The target is a MarR family transcriptional regulator from Burkholderiales.

Target sequence: MTTQPEKNSAYLKFLNLVKALREMPTFPVMDATEERLLHHLESAWMAGKQVTVLEAMQLDAETSPATVHRRLKTLRKKGLITLTVDESDNRVKYVSATALATEYFAQLNNALIAATKGT

Starting nanobody, numbered sequentially like the target: QVQLQESGGGLVQAGGSLRLSCAVSGSSFSIYLFGWYRQAPGKQREFVASITTRGTTYYRDSVKGRFTISRDNAKNTVYLQMNSLKPEDTAVYYCNALRAPRSDTEDAENYWGQGTQVTVSS

Modelled complex:
Amino acid sequence: MTTQPEKNSAYLKFLNLVKALREMPTFPVMDATEERLLHHLESAWMAGKQVTVLEAMQLDAETSPATVHRRLKTLRKKGLITLTVDESDNRVKYVSATALATEYFAQLNNALIAATKGT
Amino acid sequence: QVQLQESGGGLVQAGGSLRLSCAVSGSSFSIYLFGWYRQAPGKQREFVASITTRGTTYYRDSVKGRFTISRDNAKNTVYLQMNSLKPEDTAVYYCNALRAPRSDTEDAENYWGQGTQVTVSS
């Protein structure tokens, strides 16, 4: 976000691009908790972390573990995450991005780039 | 119901190339996003590459420039061309097919193959 008075066009362009992205039929609708959880997961994945279901339930300090667990299930049903079982311990499940989530975050990045290029 | 069958894995020397294939049957090929994932012994399954219904591609940074995902709608097949292979590319490679839910009340369709082993020796 720029601090100059005349850069509302880049910020507003980004907001409009994100809004359009979320209205595309390609992507499922997410509520605020789902979106926040998905962004926490992306941050952990980008840091090279492998995230178990139990660890994911601790990512959002403002949300109860039970609520996070329920939102992991809805993100999975929406095709944004997948669960994979640990090769050596089938009681451990990992949370991974799907191709849909990968596309979603890539398009968010493209929206940011596009908004700043047009300034 | 969609079924995925990977092939083309094997043993190859470092610096070599392999082409993986994923034959897709049981539903319309063109409506799915496809991806390749890999899992080395003792490690998590990790994203390698994906291709959207419109043909846009995405890659894990460590394979970008070396691997190419493609899809052939006429043959209902997804490919992963792997060049300049390194020992750290050794893993079981899995094909994935995904379709976002068609409505708020339906689940995504998410299918996996059984995997094909790729072994890169130094």

All structures and binding outcomes here are computed predictions, not assay results.

## Mutant 1: E106P + D107N

In the binder's CDR3, E106 has no steady target contact, while D107 rests against target K77. Predicted affinity falls sharply, and no reliable pose emerges. Proline may constrain the loop, and asparagine removes a negative charge beside a lysine, but their effects cannot be separated.

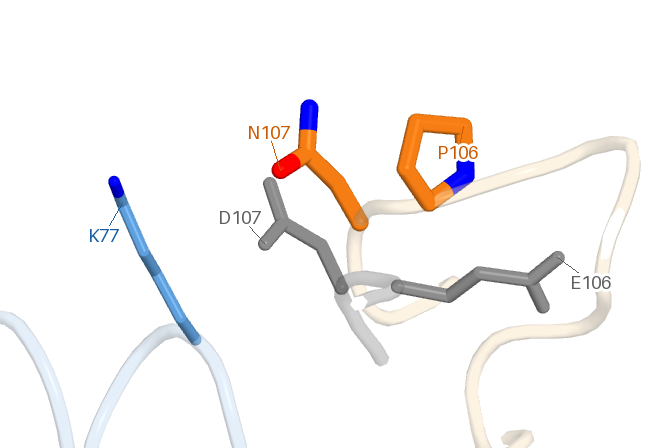
Binder E106P + D107N laid onto the earlier pose near target K77, with old side chains gray, new ones orange and target residues blue. Here and below, any dashes link polar atoms that lie close in one sampled model; some don't hold up in repeat predictions, and the text doesn't count them.

## Mutant 2: Y58L + T105S + E106G

Y58, in CDR2, lies against the target helix at E103 and A106, whereas CDR3 residues T105 and E106 make no lasting contact. The calculation strongly disfavors this mutant and cannot place it confidently. Losing the aromatic ring or loosening CDR3 with glycine could be responsible.

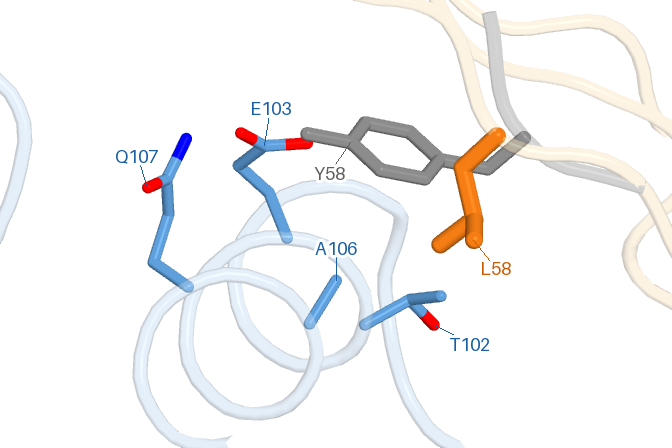
Binder Y58L beside target T102, E103, A106 and Q107.

## Mutant 3: S50D + Y58R + L98Y

Binder S50 in CDR2 touches target A99, Y58 meets E103 and A106, and CDR3's L98 contacts target A99 and L100. The mutant ranks far lower, with no dependable pose. A charge or extra bulk may fit poorly against the nonpolar A99 patch, and the ring at 58 is also gone.

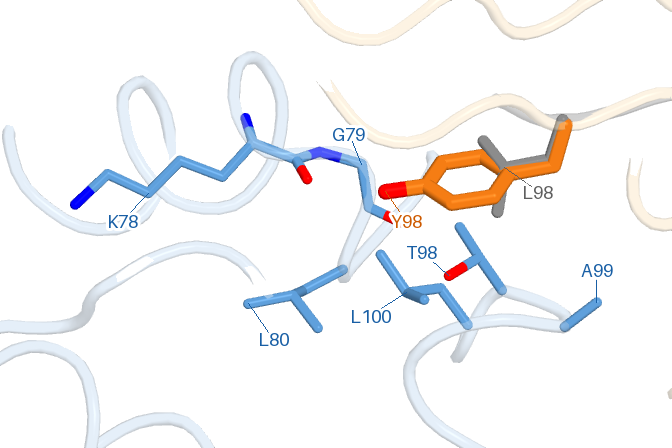
Binder L98Y laid onto the earlier pose near target K78 to L80 and T98 to L100.

## Mutant 4: T56K + D107E

Binder T56, in CDR2, has no steady partner, and D107 sits against target K77. Predicted affinity rises, making this the working design. K56 still finds no stable contact, E107 keeps the packing on K77, and binder N110 loses its hydrogen bond to target T82. Glutamate's longer reach might suit the lysine, but the contacts do not explain the gain.

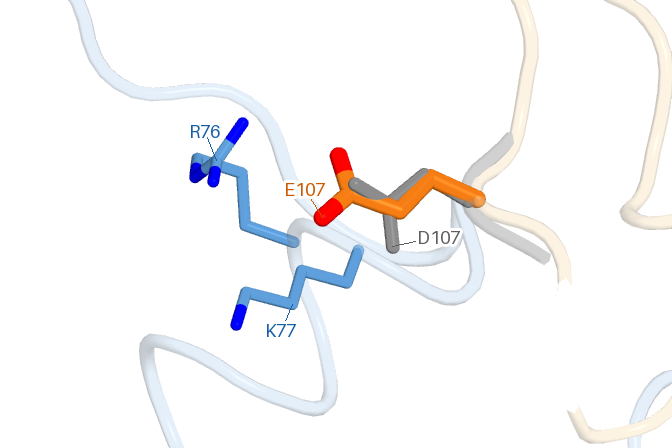
Binder D107E beside target R76 and K77.

## Mutant 5: S50W

The binder's small S50 sits against target A99. With tryptophan there, the design ranks far lower and has no convincing pose. The indole is probably too large for the space against this helix.

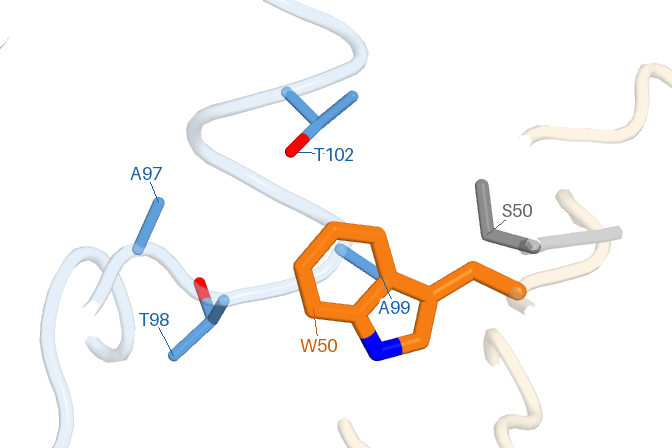
Binder S50W beside target A97, T98, A99 and T102.

## Mutant 6: A100V

Binder A100, in CDR3, only grazes target T26 and L100. Predicted affinity is essentially unchanged, so alanine stays. Valine does pack against target L100, but this added nonpolar contact apparently contributes little.

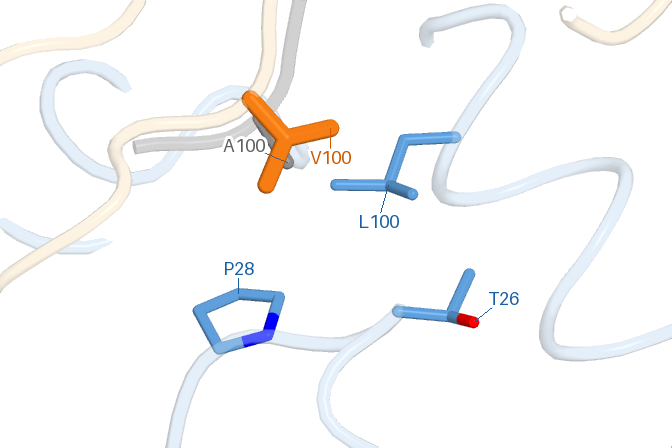
Binder A100V beside target T26, P28 and L100.

## Mutant 7: I31S + S50W + K56R

Binder I31 in CDR1 and K56 lack steady contacts, while S50 touches target A99. The combination is heavily disfavored by the calculation, which settles on no pose. S50W had this effect alone, so little can be learned about the other substitutions.

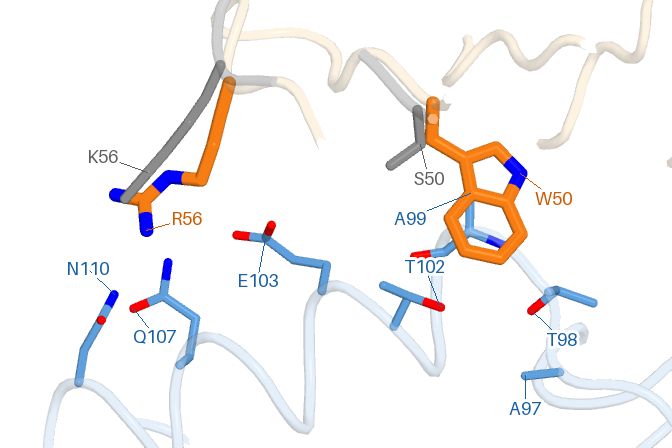
Binder S50W and K56R near target A97 to A99, T102, E103, Q107 and N110.

## Mutant 8: L33K + T52K + Y58L

In the working design, CDR1's L33 brushes target A99, L100 and E103, CDR2's T52 lightly touches E103, and Y58 packs against E103 and A106. Predicted affinity falls steeply, leaving the pose uncertain. Lysines could in principle pair with E103, but a charge by the nonpolar patch or the loss of the ring may outweigh that.

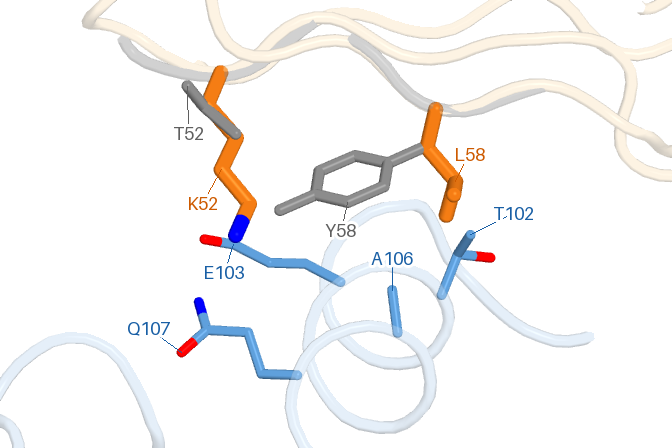
Binder T52K and Y58L laid onto the earlier pose near target T102, E103, A106 and Q107.

## Mutant 9: A108Y

The backbone of binder A108, in CDR3, hydrogen-bonds to the backbone of target K77. The mutant ranks much lower and cannot be placed reliably. A backbone bond needs the chains close together, and tyrosine's bulk may prevent that approach.

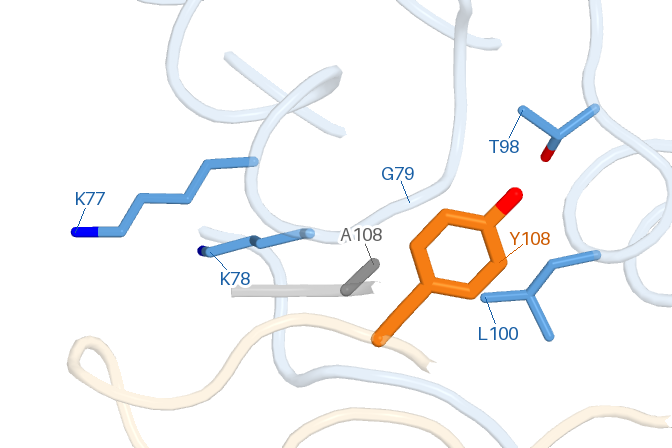
Binder A108Y beside target K77, K78, G79, T98 and L100.

## Mutant 10: L33V + N110Q

Binder L33 is in light contact with target A99, L100 and E103, as is CDR3's N110 with target T82 and T98. The calculation strongly disfavors the pair and yields no trustworthy pose. Both changes are conservative, and such faint contacts do not account for so large a drop.

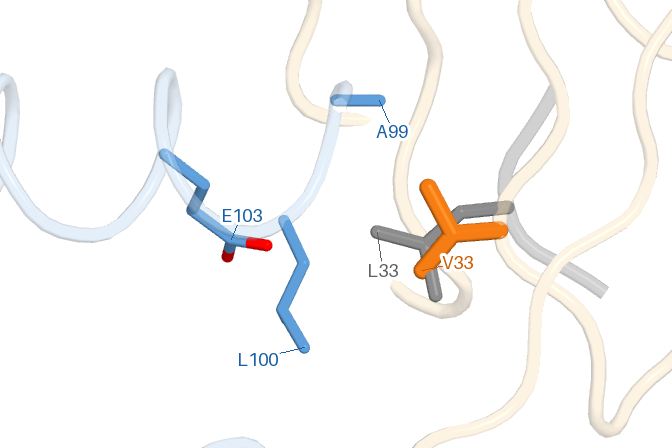
Binder L33V beside target A99, L100 and E103.

## Mutant 11: Y58A

This substitution removes only the binder ring that covers target E103 and A106. Predicted affinity falls a long way, and no clear pose remains. The side chain evidently matters in its own right, probably by giving the helix a broad surface to rest on.

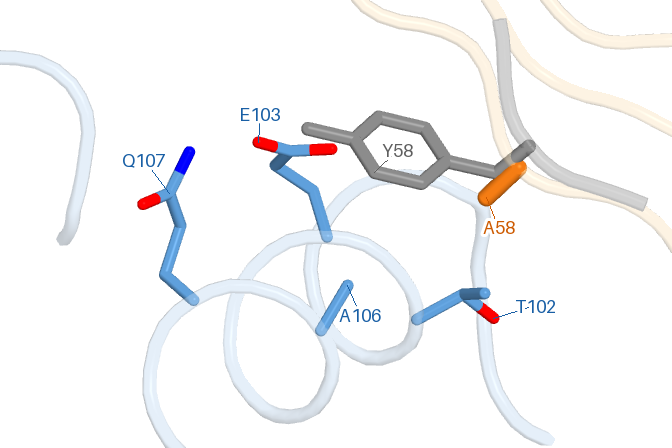
Binder Y58A beside target T102, E103, A106 and Q107.

## Mutant 12: R54S + K56R + Y58H

Within the binder's CDR2, R54 and K56 have no steady partners, and Y58 contacts target E103 and A106. The mutant ranks higher and becomes the working design.

S54 remains free, but R56 forms a salt bridge with target E103, while H58 packs against T102 and E103 and hydrogen-bonds to E103. Binder L33 also settles against target L100, and binder L98 against target T98. Giving the glutamate complementary partners while keeping a ring at 58 plausibly helps, though this mutant cannot apportion the credit.

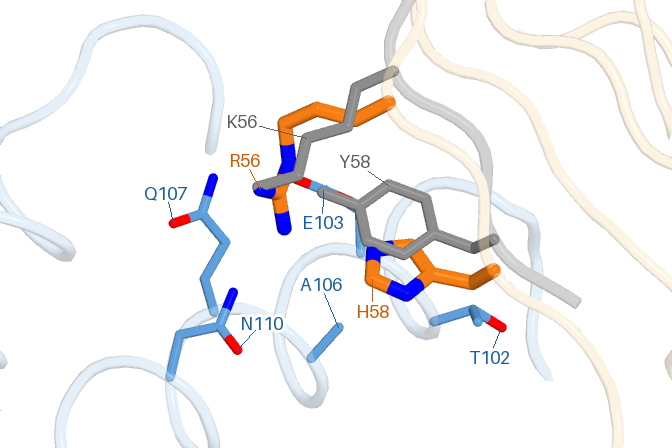
Binder K56R and Y58H near target T102, E103, A106, Q107 and N110.

## Mutant 13: N110Y

In the current working design, binder N110 again hydrogen-bonds to target T82. Tyrosine is favored by the calculation and is carried forward.

Y110 hydrogen-bonds to the target backbone at R76, G79 and I81 and packs against R76 and G79. Elsewhere, binder S50 gains a hydrogen bond to T102 and E107 a salt bridge with K77, while binder L98 loses its packing on target T98. The long ring probably delivers its hydroxyl to a turn in the target that asparagine cannot reach.

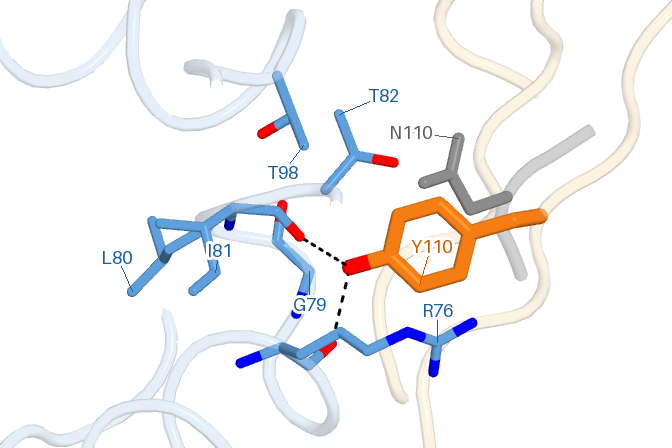
Binder N110Y beside target R76, G79 to T82 and T98.

## Mutant 14: S50T + H58K + Y110F

Binder S50 touches target A99 and bonds to T102, H58 contacts T102 and bonds to E103, and Y110 bonds to the backbone around G79. This mutant ranks far lower, without a credible pose. It adds a methyl in a seemingly tight spot, removes a ring and deletes the tyrosine hydroxyl, any of which could be costly.

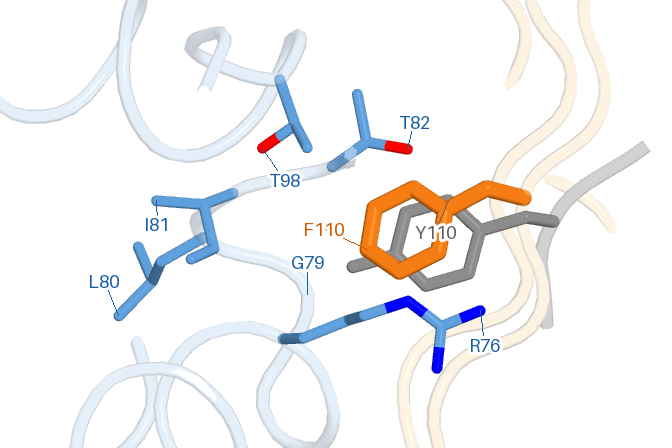
Binder Y110F beside target R76, G79 to T82 and T98.

## Mutant 15: H58Y

Binder H58 lies against target T102 and E103, with a hydrogen bond to the latter. Restoring tyrosine makes predicted affinity fall, so histidine stays. Y58 packs against T102 and A106 but no longer engages E103. This suggests that a ring preserves the pose, while histidine adds a useful polar contact in this background.

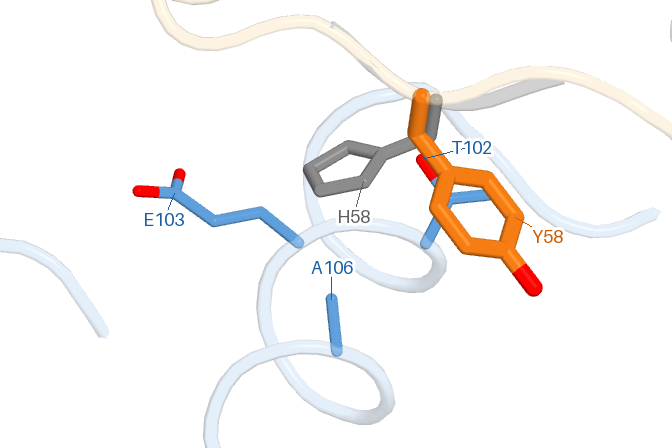
Binder H58Y beside target T102, E103 and A106.

## Mutant 16: S50W

Binder S50 now hydrogen-bonds to target T102 as well as touching A99. The calculation again strongly disfavors tryptophan and finds no reliable pose. Crowding remains the likely cause, with the serine hydroxyl now an additional loss.

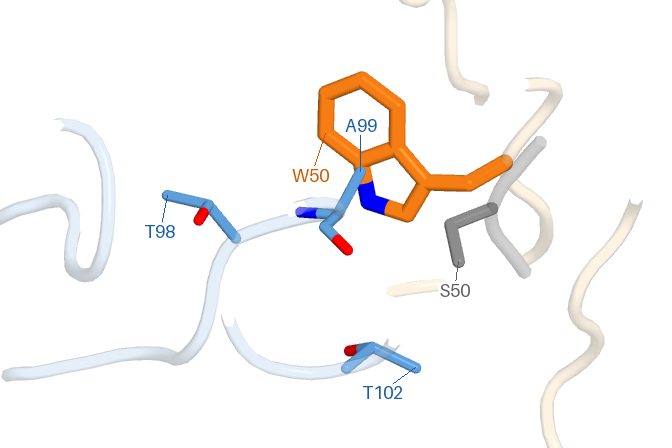
Binder S50W beside target T98, A99 and T102.

## Mutant 17: I31S + S50W + H58Y

Binder I31 has no steady contact, S50 meets target A99 and T102, and H58 meets T102 and E103. Predicted affinity falls sharply, and the placement is unresolved. S50W and H58Y each ranked lower alone, so the effect of I31S remains unknown.

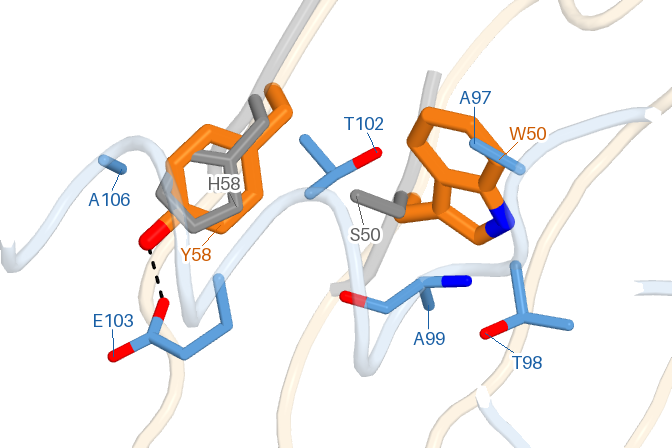
Binder S50W and H58Y near target A97 to A99, T102, E103 and A106.

## What the target wants

The best design is mutant 13, which carries R54S + T56R + Y58H + D107E + N110Y. It ranks far higher than the start, and its interface is predicted with moderate confidence.

Final sequence: QVQLQESGGGLVQAGGSLRLSCAVSGSSFSIYLFGWYRQAPGKQREFVASITTSGRTHYRDSVKGRFTISRDNAKNTVYLQMNSLKPEDTAVYYCNALRAPRSDTEEAEYYWGQGTQVTVSS

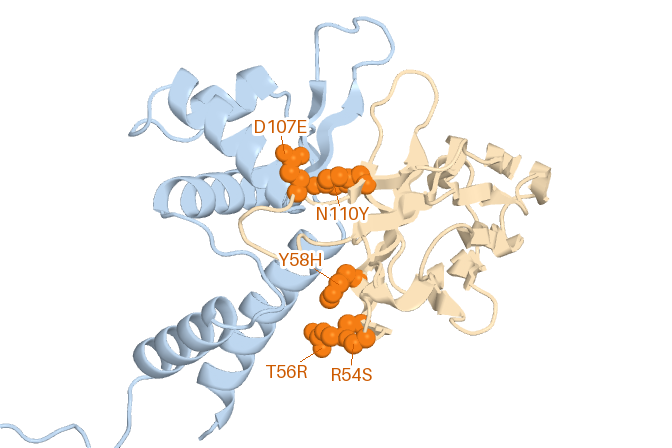
The final complex, with the target pale blue, the binder pale orange and side chains that differ from the start as orange spheres.

Along the target helix from A99 to E103, the predictions favor a small serine at binder position 50 and a ring at 58, preferably histidine when arginine at 56 also engages E103. Binder L33 covers the nonpolar A99 and L100, though it was never changed alone.

Around target R76 to I81, they favor tyrosine at binder 110 to reach the backbone and a small alanine at 108. Glutamate at 107 complements K77, although its benefit was not isolated. Framework residues Y37, Q44, R45, F47 and W112 complete the modelled interface but were not varied.

The predictions argue against tryptophan at 50, tyrosine at 108 and removing the ring at 58, while extra nonpolar packing from binder position 100 brings no clear gain.